Client: The target is Leucine-rich repeat-containing protein 51 from Phlebobranchia: MSDFTKATPRQGVHSYVTIPVTLPSIEPASSTTPSGEKEQVADDDTKTKHVKYSSKAIRFSNNSISSFDGFATTLHAILQSTETLEWLDLSFNDLTKISEAILELSNLKVLYLHANVIDDMKQVDKLAGLPNLKTLTLHGNIIDGAKGYRQYVVTEIPQLQYFDFSRITKADRDKAVTWRQLKIIGPHKKKKKAEKKD

The starting nanobody, numbered sequentially, is: EVQLVESGGGLVQPGGSLRLSCVGSGRSLNDASVGWYRQAPGQEPEFLARILTSGKTLYADSVKGRFTISRDLAKSTVYLQMDYLKPEDTAVYYCNAQFKKAREIAWGQGTQVTVSS

Folding the sequences together gives this model.
């Protein structure tokens, strides 16, 4: 499995390994905000159930999240400031689209979106607006079976250093330039055993 | 450690049909999001269809209307029904499973489909 989706929190972070966050995509946006009381895991101090966190990392994997509706509201309810967030795991959900709401995470360095159901390569374009983004995963989405998948991502997000747990090399950059000019896919493969670190 | 096993591939004439099956060894596919991909020689893998744990299905535009993905919960098996096959459908077909609780992604070894007169 992707051991990296279980990465321990970085500096100044408490693990949100199992926060069951229900984003409004499951319920209409008009429903009351998710009860902070019911959101508290048994491990939480009852005194902290309404306390906002200063964590630099959040894990939302395996929460049946299907849209970014309510994303900003949820983060604002959890975090003292969204600008401090550096690491976000949205893997193993049911996302079909990427929302520009993610752009308020101006210091985000790591974003995991693998094992979702994103089916439009143009959704990736929105991530170019994350100036500090260094690590991105998208494998296990529908787009990972599209021609020019890696080349597209490398082209659209020039600040990226790692894609799908593989370092982006100068050769990758050169192939992406050629691919863009020709609109012809050069093979770049991370599938099949492509759960990172096969 | 789940191994996926595809079956049902083979040689078929243009216009014919095939039904591919995918089963998991050692773990049921009933709790997995399961998809099908294909790869022709010298080409990158192409996504075809996926069935989510909820039962919702998704299709690539290239096969919509000809291919149908389905799940038999009693047999823990996922199928890809392929109708109106064309020579361009010739490829190795792979099953892919995403086990959300285990945070694992598994692939099968592939089954050859050849569409030729």

Consultant: All the structures and effects on binding discussed here come from computational prediction, not laboratory measurement.

Client: For the first trial, does predicted binding go down after A106S in the nanobody?

Consultant: No, it goes up instead. Position 106 is in CDR3, where neither alanine nor serine makes a steady contact with the target. The pose shifts, but the contacts don't explain the gain. A106S joins the parent sequence, the best design so far, on which each trial builds.

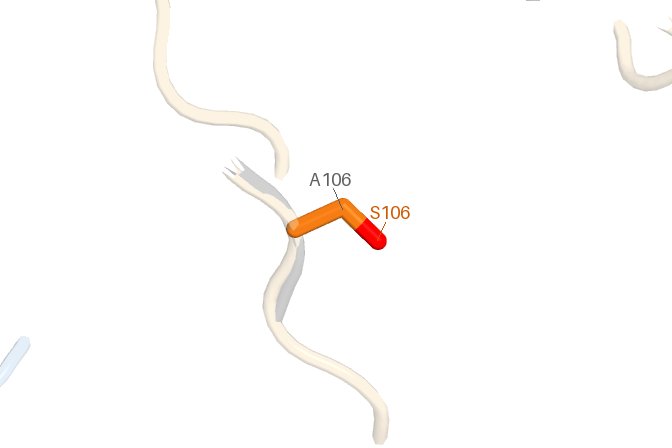
A106S, with the old binder overlaid on the new pose and no target residue near enough to draw; close-ups show the old side chain in gray, the new in orange and target residues in blue. Dashes in these pictures mark polar contacts in a single prediction; the description keeps to bonds found in a majority of the models.

Client: Is S28T expected to bind the target more firmly than the parent sequence does?

Consultant: No, about as firmly. This CDR1 position has no lasting contact with the target as either residue. The pose moves and the binder's K100 picks up packing against the target's N62, without a clear benefit. S28 stays.

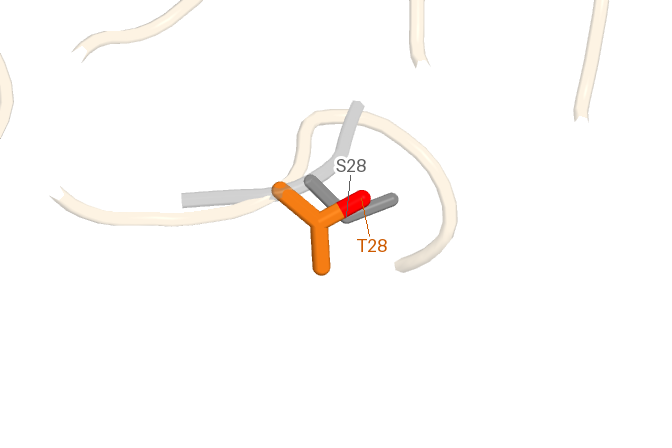
S28T, with no target residue close enough to show.

Client: Does K100T reduce the binder's predicted hold on the target?

Consultant: Yes, greatly. K100, in CDR3, lies against the target's F92 and forms a salt bridge with its D94. With threonine, no reliable binding pose emerges. A short, uncharged side chain probably cannot replace lysine's long carbon stretch and positive tip, so K100 is kept.

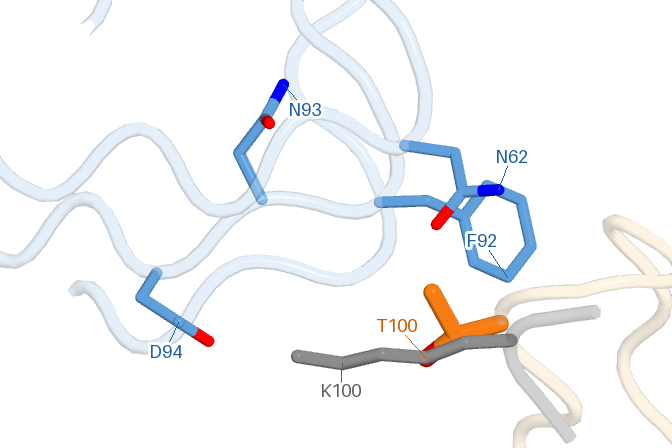
K100T beside target residues N62, F92, N93 and D94.

Client: After R103P, does computed binding drop?

Consultant: Yes, steeply, and the complex can no longer be placed with confidence. R103, also in CDR3, packs against the target's F92, although it sits near another positive charge, the target's R59. Proline removes that possible repulsion, but it also gives up the long side chain and constrains the backbone, either of which might cost more. The substitution is dropped.

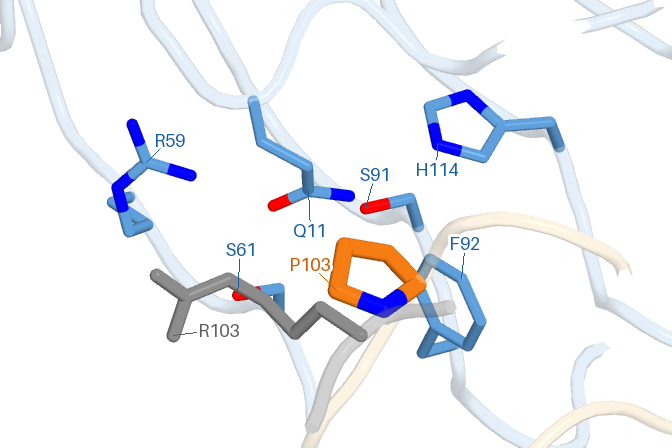
R103P overlaid on the earlier pose, with target residues Q11, R59, S61, S91, F92 and H114.

Client: Does Q98L give a firmer predicted grip than the parent sequence?

Consultant: No, a far weaker one. Q98 in CDR3 rests against the target's A115 and hydrogen-bonds to the backbone of its G140. Leucine is roughly similar in size but has no polar group for that bond, which may be why it yields no dependable pose. Q98 remains.

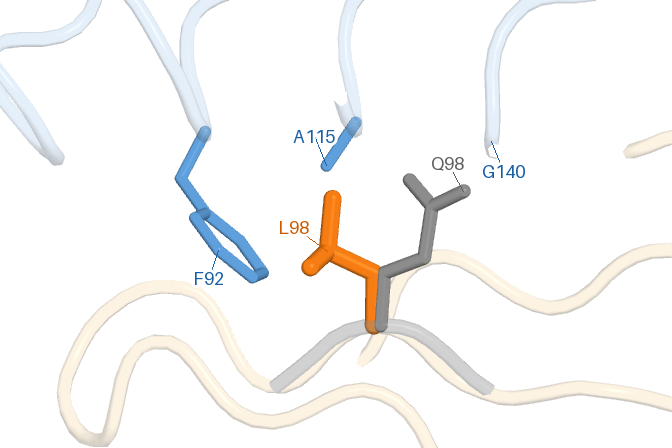
Q98L overlaid on the earlier pose, with target residues F92, A115 and G140.

Client: And does Q98F weaken the modelled hold?

Consultant: Yes, severely, again leaving the pose uncertain. Phenylalanine offers more surface for packing against A115, but it cannot make glutamine's bond to G140 either. Two hydrophobic replacements of different sizes fare alike, suggesting that the polar amide matters here. The parent sequence keeps Q98.

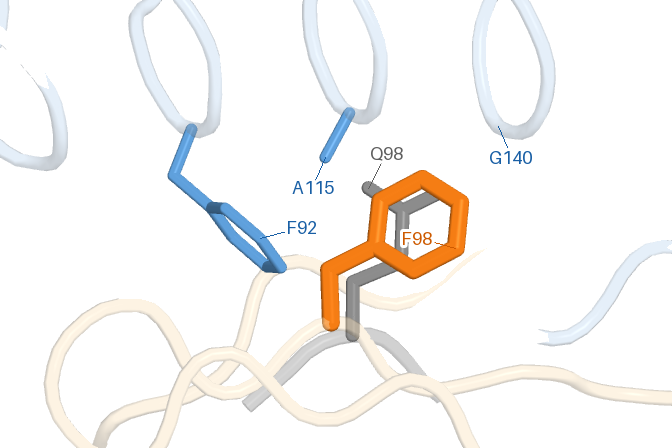
Q98F near target residues F92, A115 and G140.

Client: With L58T, does predicted binding fall?

Consultant: Yes, a long way. L58 in CDR2 covers the target's hydrophobic V117 and I142. Threonine keeps I142 but loses V117, while the pose shifts and the binder's Q98 gains packing against the target's G140. The smaller, more polar side chain seems to cover this patch poorly, so it is not carried forward.

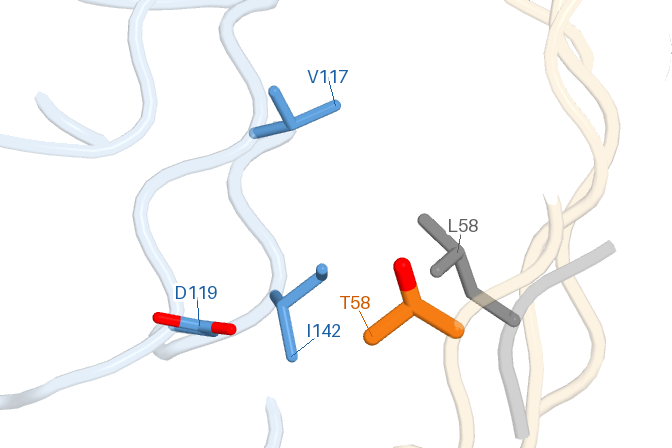
L58T with target residues V117, D119 and I142.

Client: Is the target predicted to be held more firmly with K100R than by the parent sequence?

Consultant: Yes, more firmly. Arginine preserves lysine's packing on F92 and salt bridge to D94. It also lies against the target's N62 and N93 and hydrogen-bonds to the N93 backbone. The pose adjusts, and the binder's framework residue F47 loses its packing against the target's G145. Arginine's longer reach and broad, hydrogen-bonding tip probably outweigh that loss. K100R enters the parent sequence.

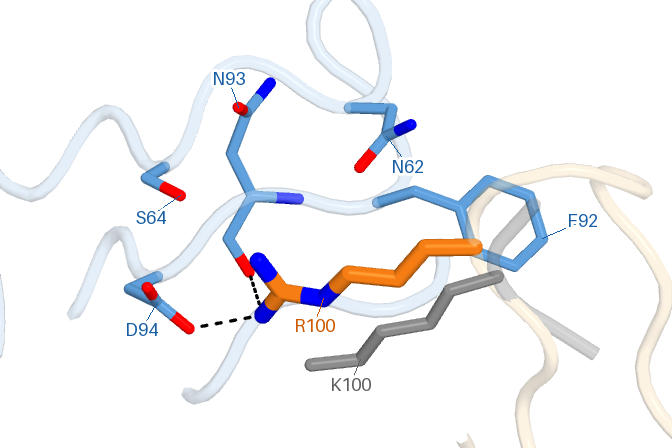
K100R among target residues N62, S64, F92, N93 and D94.

Client: Does I105N loosen the computed hold?

Consultant: Yes, drastically. I105 in CDR3 presses against the target's F92, and the asparagine variant has no convincing pose. That aromatic ring likely needs a hydrophobic partner here, a role a polar amide fills badly. I105 is retained.

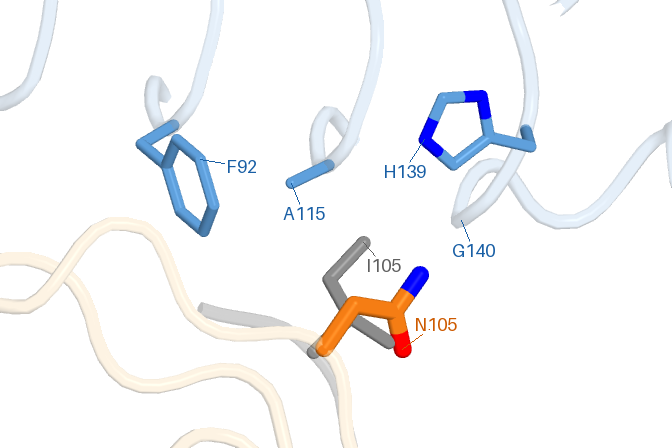
I105N overlaid on the earlier pose, with target residues F92, A115, H139 and G140.

Client: Does binding decline in the predictions after L52E?

Consultant: Yes, sharply, with no trustworthy pose. L52 in CDR2 only grazes the target's D94 and V117. Glutamate would put a negative charge near an aspartate and a hydrophobic residue, plausibly an unfavorable setting on both sides. Even a light contact can therefore limit what a position accepts. L52 stays.

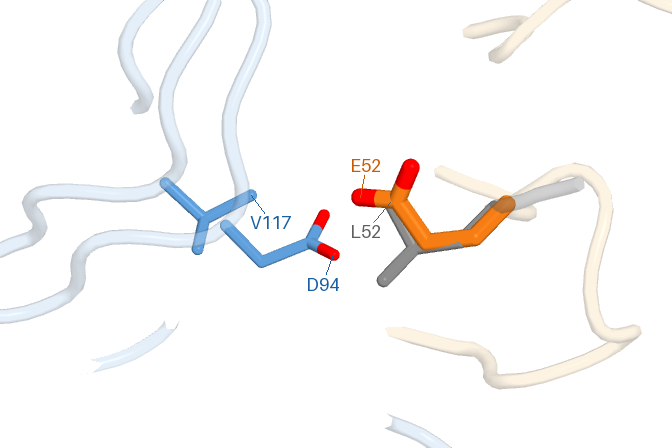
L52E overlaid on the earlier pose, with target residues D94 and V117.

Client: Should we expect L58F to bind more tightly than the parent sequence?

Consultant: Yes, tighter binding is predicted. In the current parent sequence, L58 packs against V117 but no longer against I142. Phenylalanine reaches both target residues, with a shift in pose. Together with the threonine result, this suggests that the patch rewards a large hydrophobic side chain able to span it. L58F is carried forward.

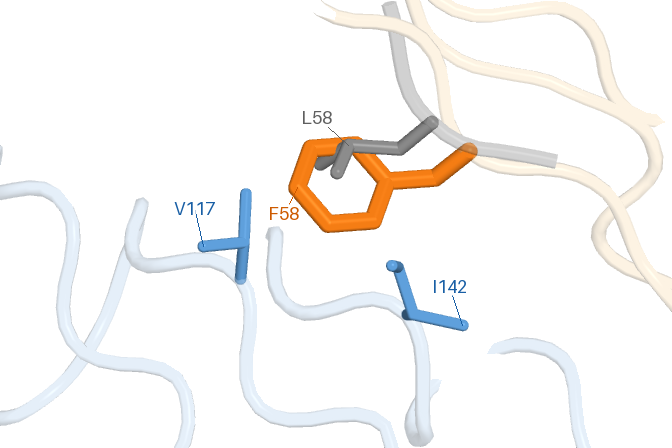
L58F alongside target residues V117 and I142.

Client: Does E104I reduce the expected hold on the target?

Consultant: No, the hold is essentially unaffected. Glutamate and isoleucine at this CDR3 position both just brush the target's F92. The side chain seems too peripheral for the change from charged to hydrophobic to matter much. E104 is kept.

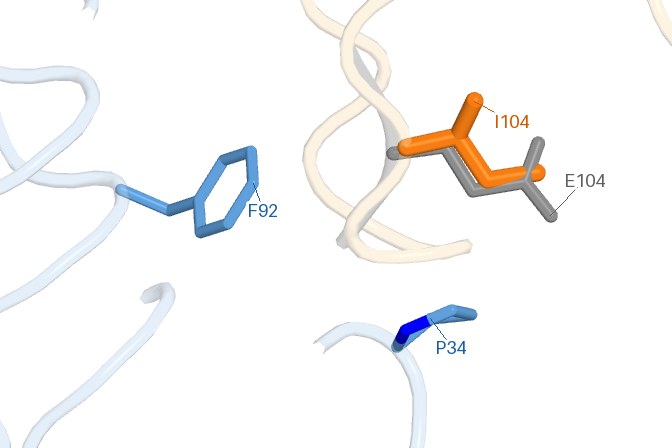
E104I with target residues P34 and F92.

Client: After R100Y, does modelled binding go down?

Consultant: No, it stays about level. Tyrosine still packs against N62 and F92, but gives up arginine's contacts with N93 and replaces the D94 salt bridge with a hydrogen bond. The binder's L52 also settles against D94. A positive charge thus appears dispensable when a large side chain can cover this surface and reach D94 with a polar tip. With no clear gain, R100 stays.

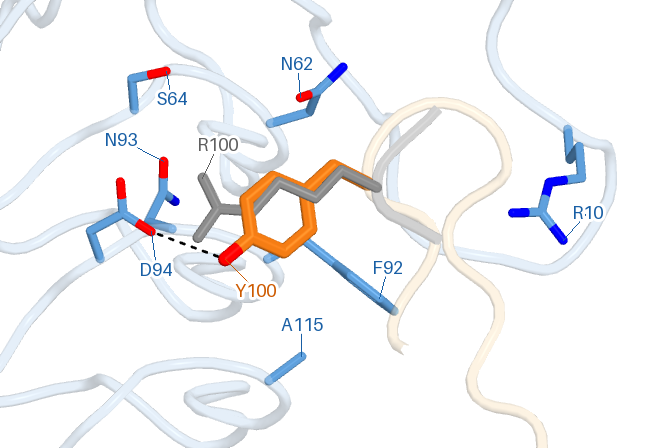
R100Y among target residues R10, N62, S64, F92, N93, D94 and A115.

Client: Does R100S leave the target more firmly bound than the parent sequence does, as modelled?

Consultant: No, far less firmly. The pose shifts and serine hydrogen-bonds to N62, but arginine's packing and its bonds to N93 and D94 are gone. As with threonine, the side chain is probably too short to bridge F92 and D94. The substitution is set aside.

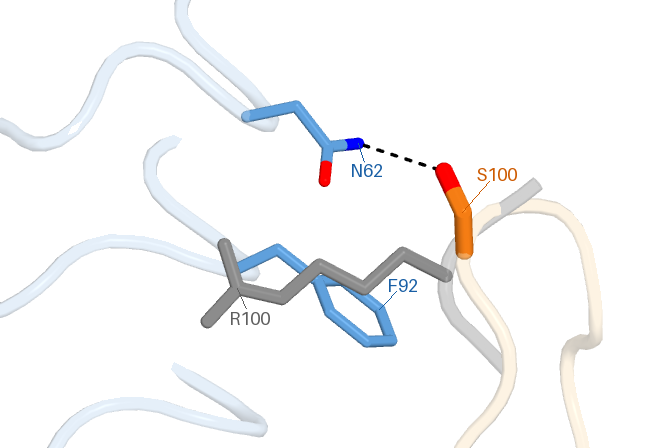
R100S, with the old binder overlaid on the new pose, near target residues N62 and F92.

Client: Does F99W lessen the predicted hold?

Consultant: No, it is about the same. Either ring at this CDR3 position makes only glancing contact with the target's F92, so the extra bulk seems to add little. The binder's R100 gains a hydrogen bond to the target's S64, without a clear overall benefit. F99 remains.

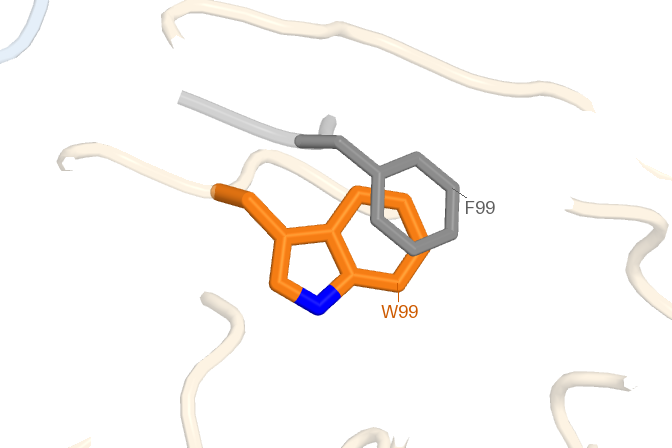
F99W, with no target residue near enough to appear.

Client: Which design comes out best overall?

Consultant: The one carrying L58F/K100R/A106S, which is predicted to bind far better than the starting nanobody, with a confidently modelled interface. Its sequence is: EVQLVESGGGLVQPGGSLRLSCVGSGRSLNDASVGWYRQAPGQEPEFLARILTSGKTFYADSVKGRFTISRDLAKSTVYLQMDYLKPEDTAVYYCNAQFRKAREISWGQGTQVTVSS

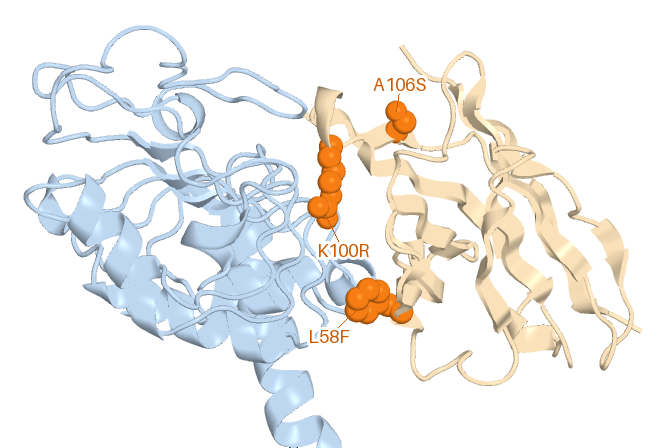
The final complex, with the target in pale blue, the binder in pale orange and the side chains that differ from the start as orange spheres.

Client: So what does this target want from a binder?

Consultant: The predictions favor a CDR3 that gathers around the target's F92, using binder positions 100, 103 and 105. Position 100 needs a long side chain with a polar tip that reaches the target's D94: arginine and tyrosine do about equally well, and arginine beats lysine. Position 105 favors hydrophobic isoleucine, and 103 favors arginine over proline despite the target's nearby R59. Glutamine at 98 supplies a hydrogen bond to the target's G140 backbone, while in CDR2, phenylalanine at 58 spans the target's V117 and I142. Serine at 106 helps for reasons the contacts leave open.

The framework also takes part in the final model, though no trial varies it. The binder's Y37 hydrogen-bonds to the target's D144, F47 packs against I142 and G145, and E44 bonds to the G148 backbone.

The substitutions tried at binder positions 28, 99 and 104 make little difference. The predictions argue against short side chains at 100, hydrophobic replacements at 98, small polar residues at 58 or 105, proline at 103 and a negative charge at 52.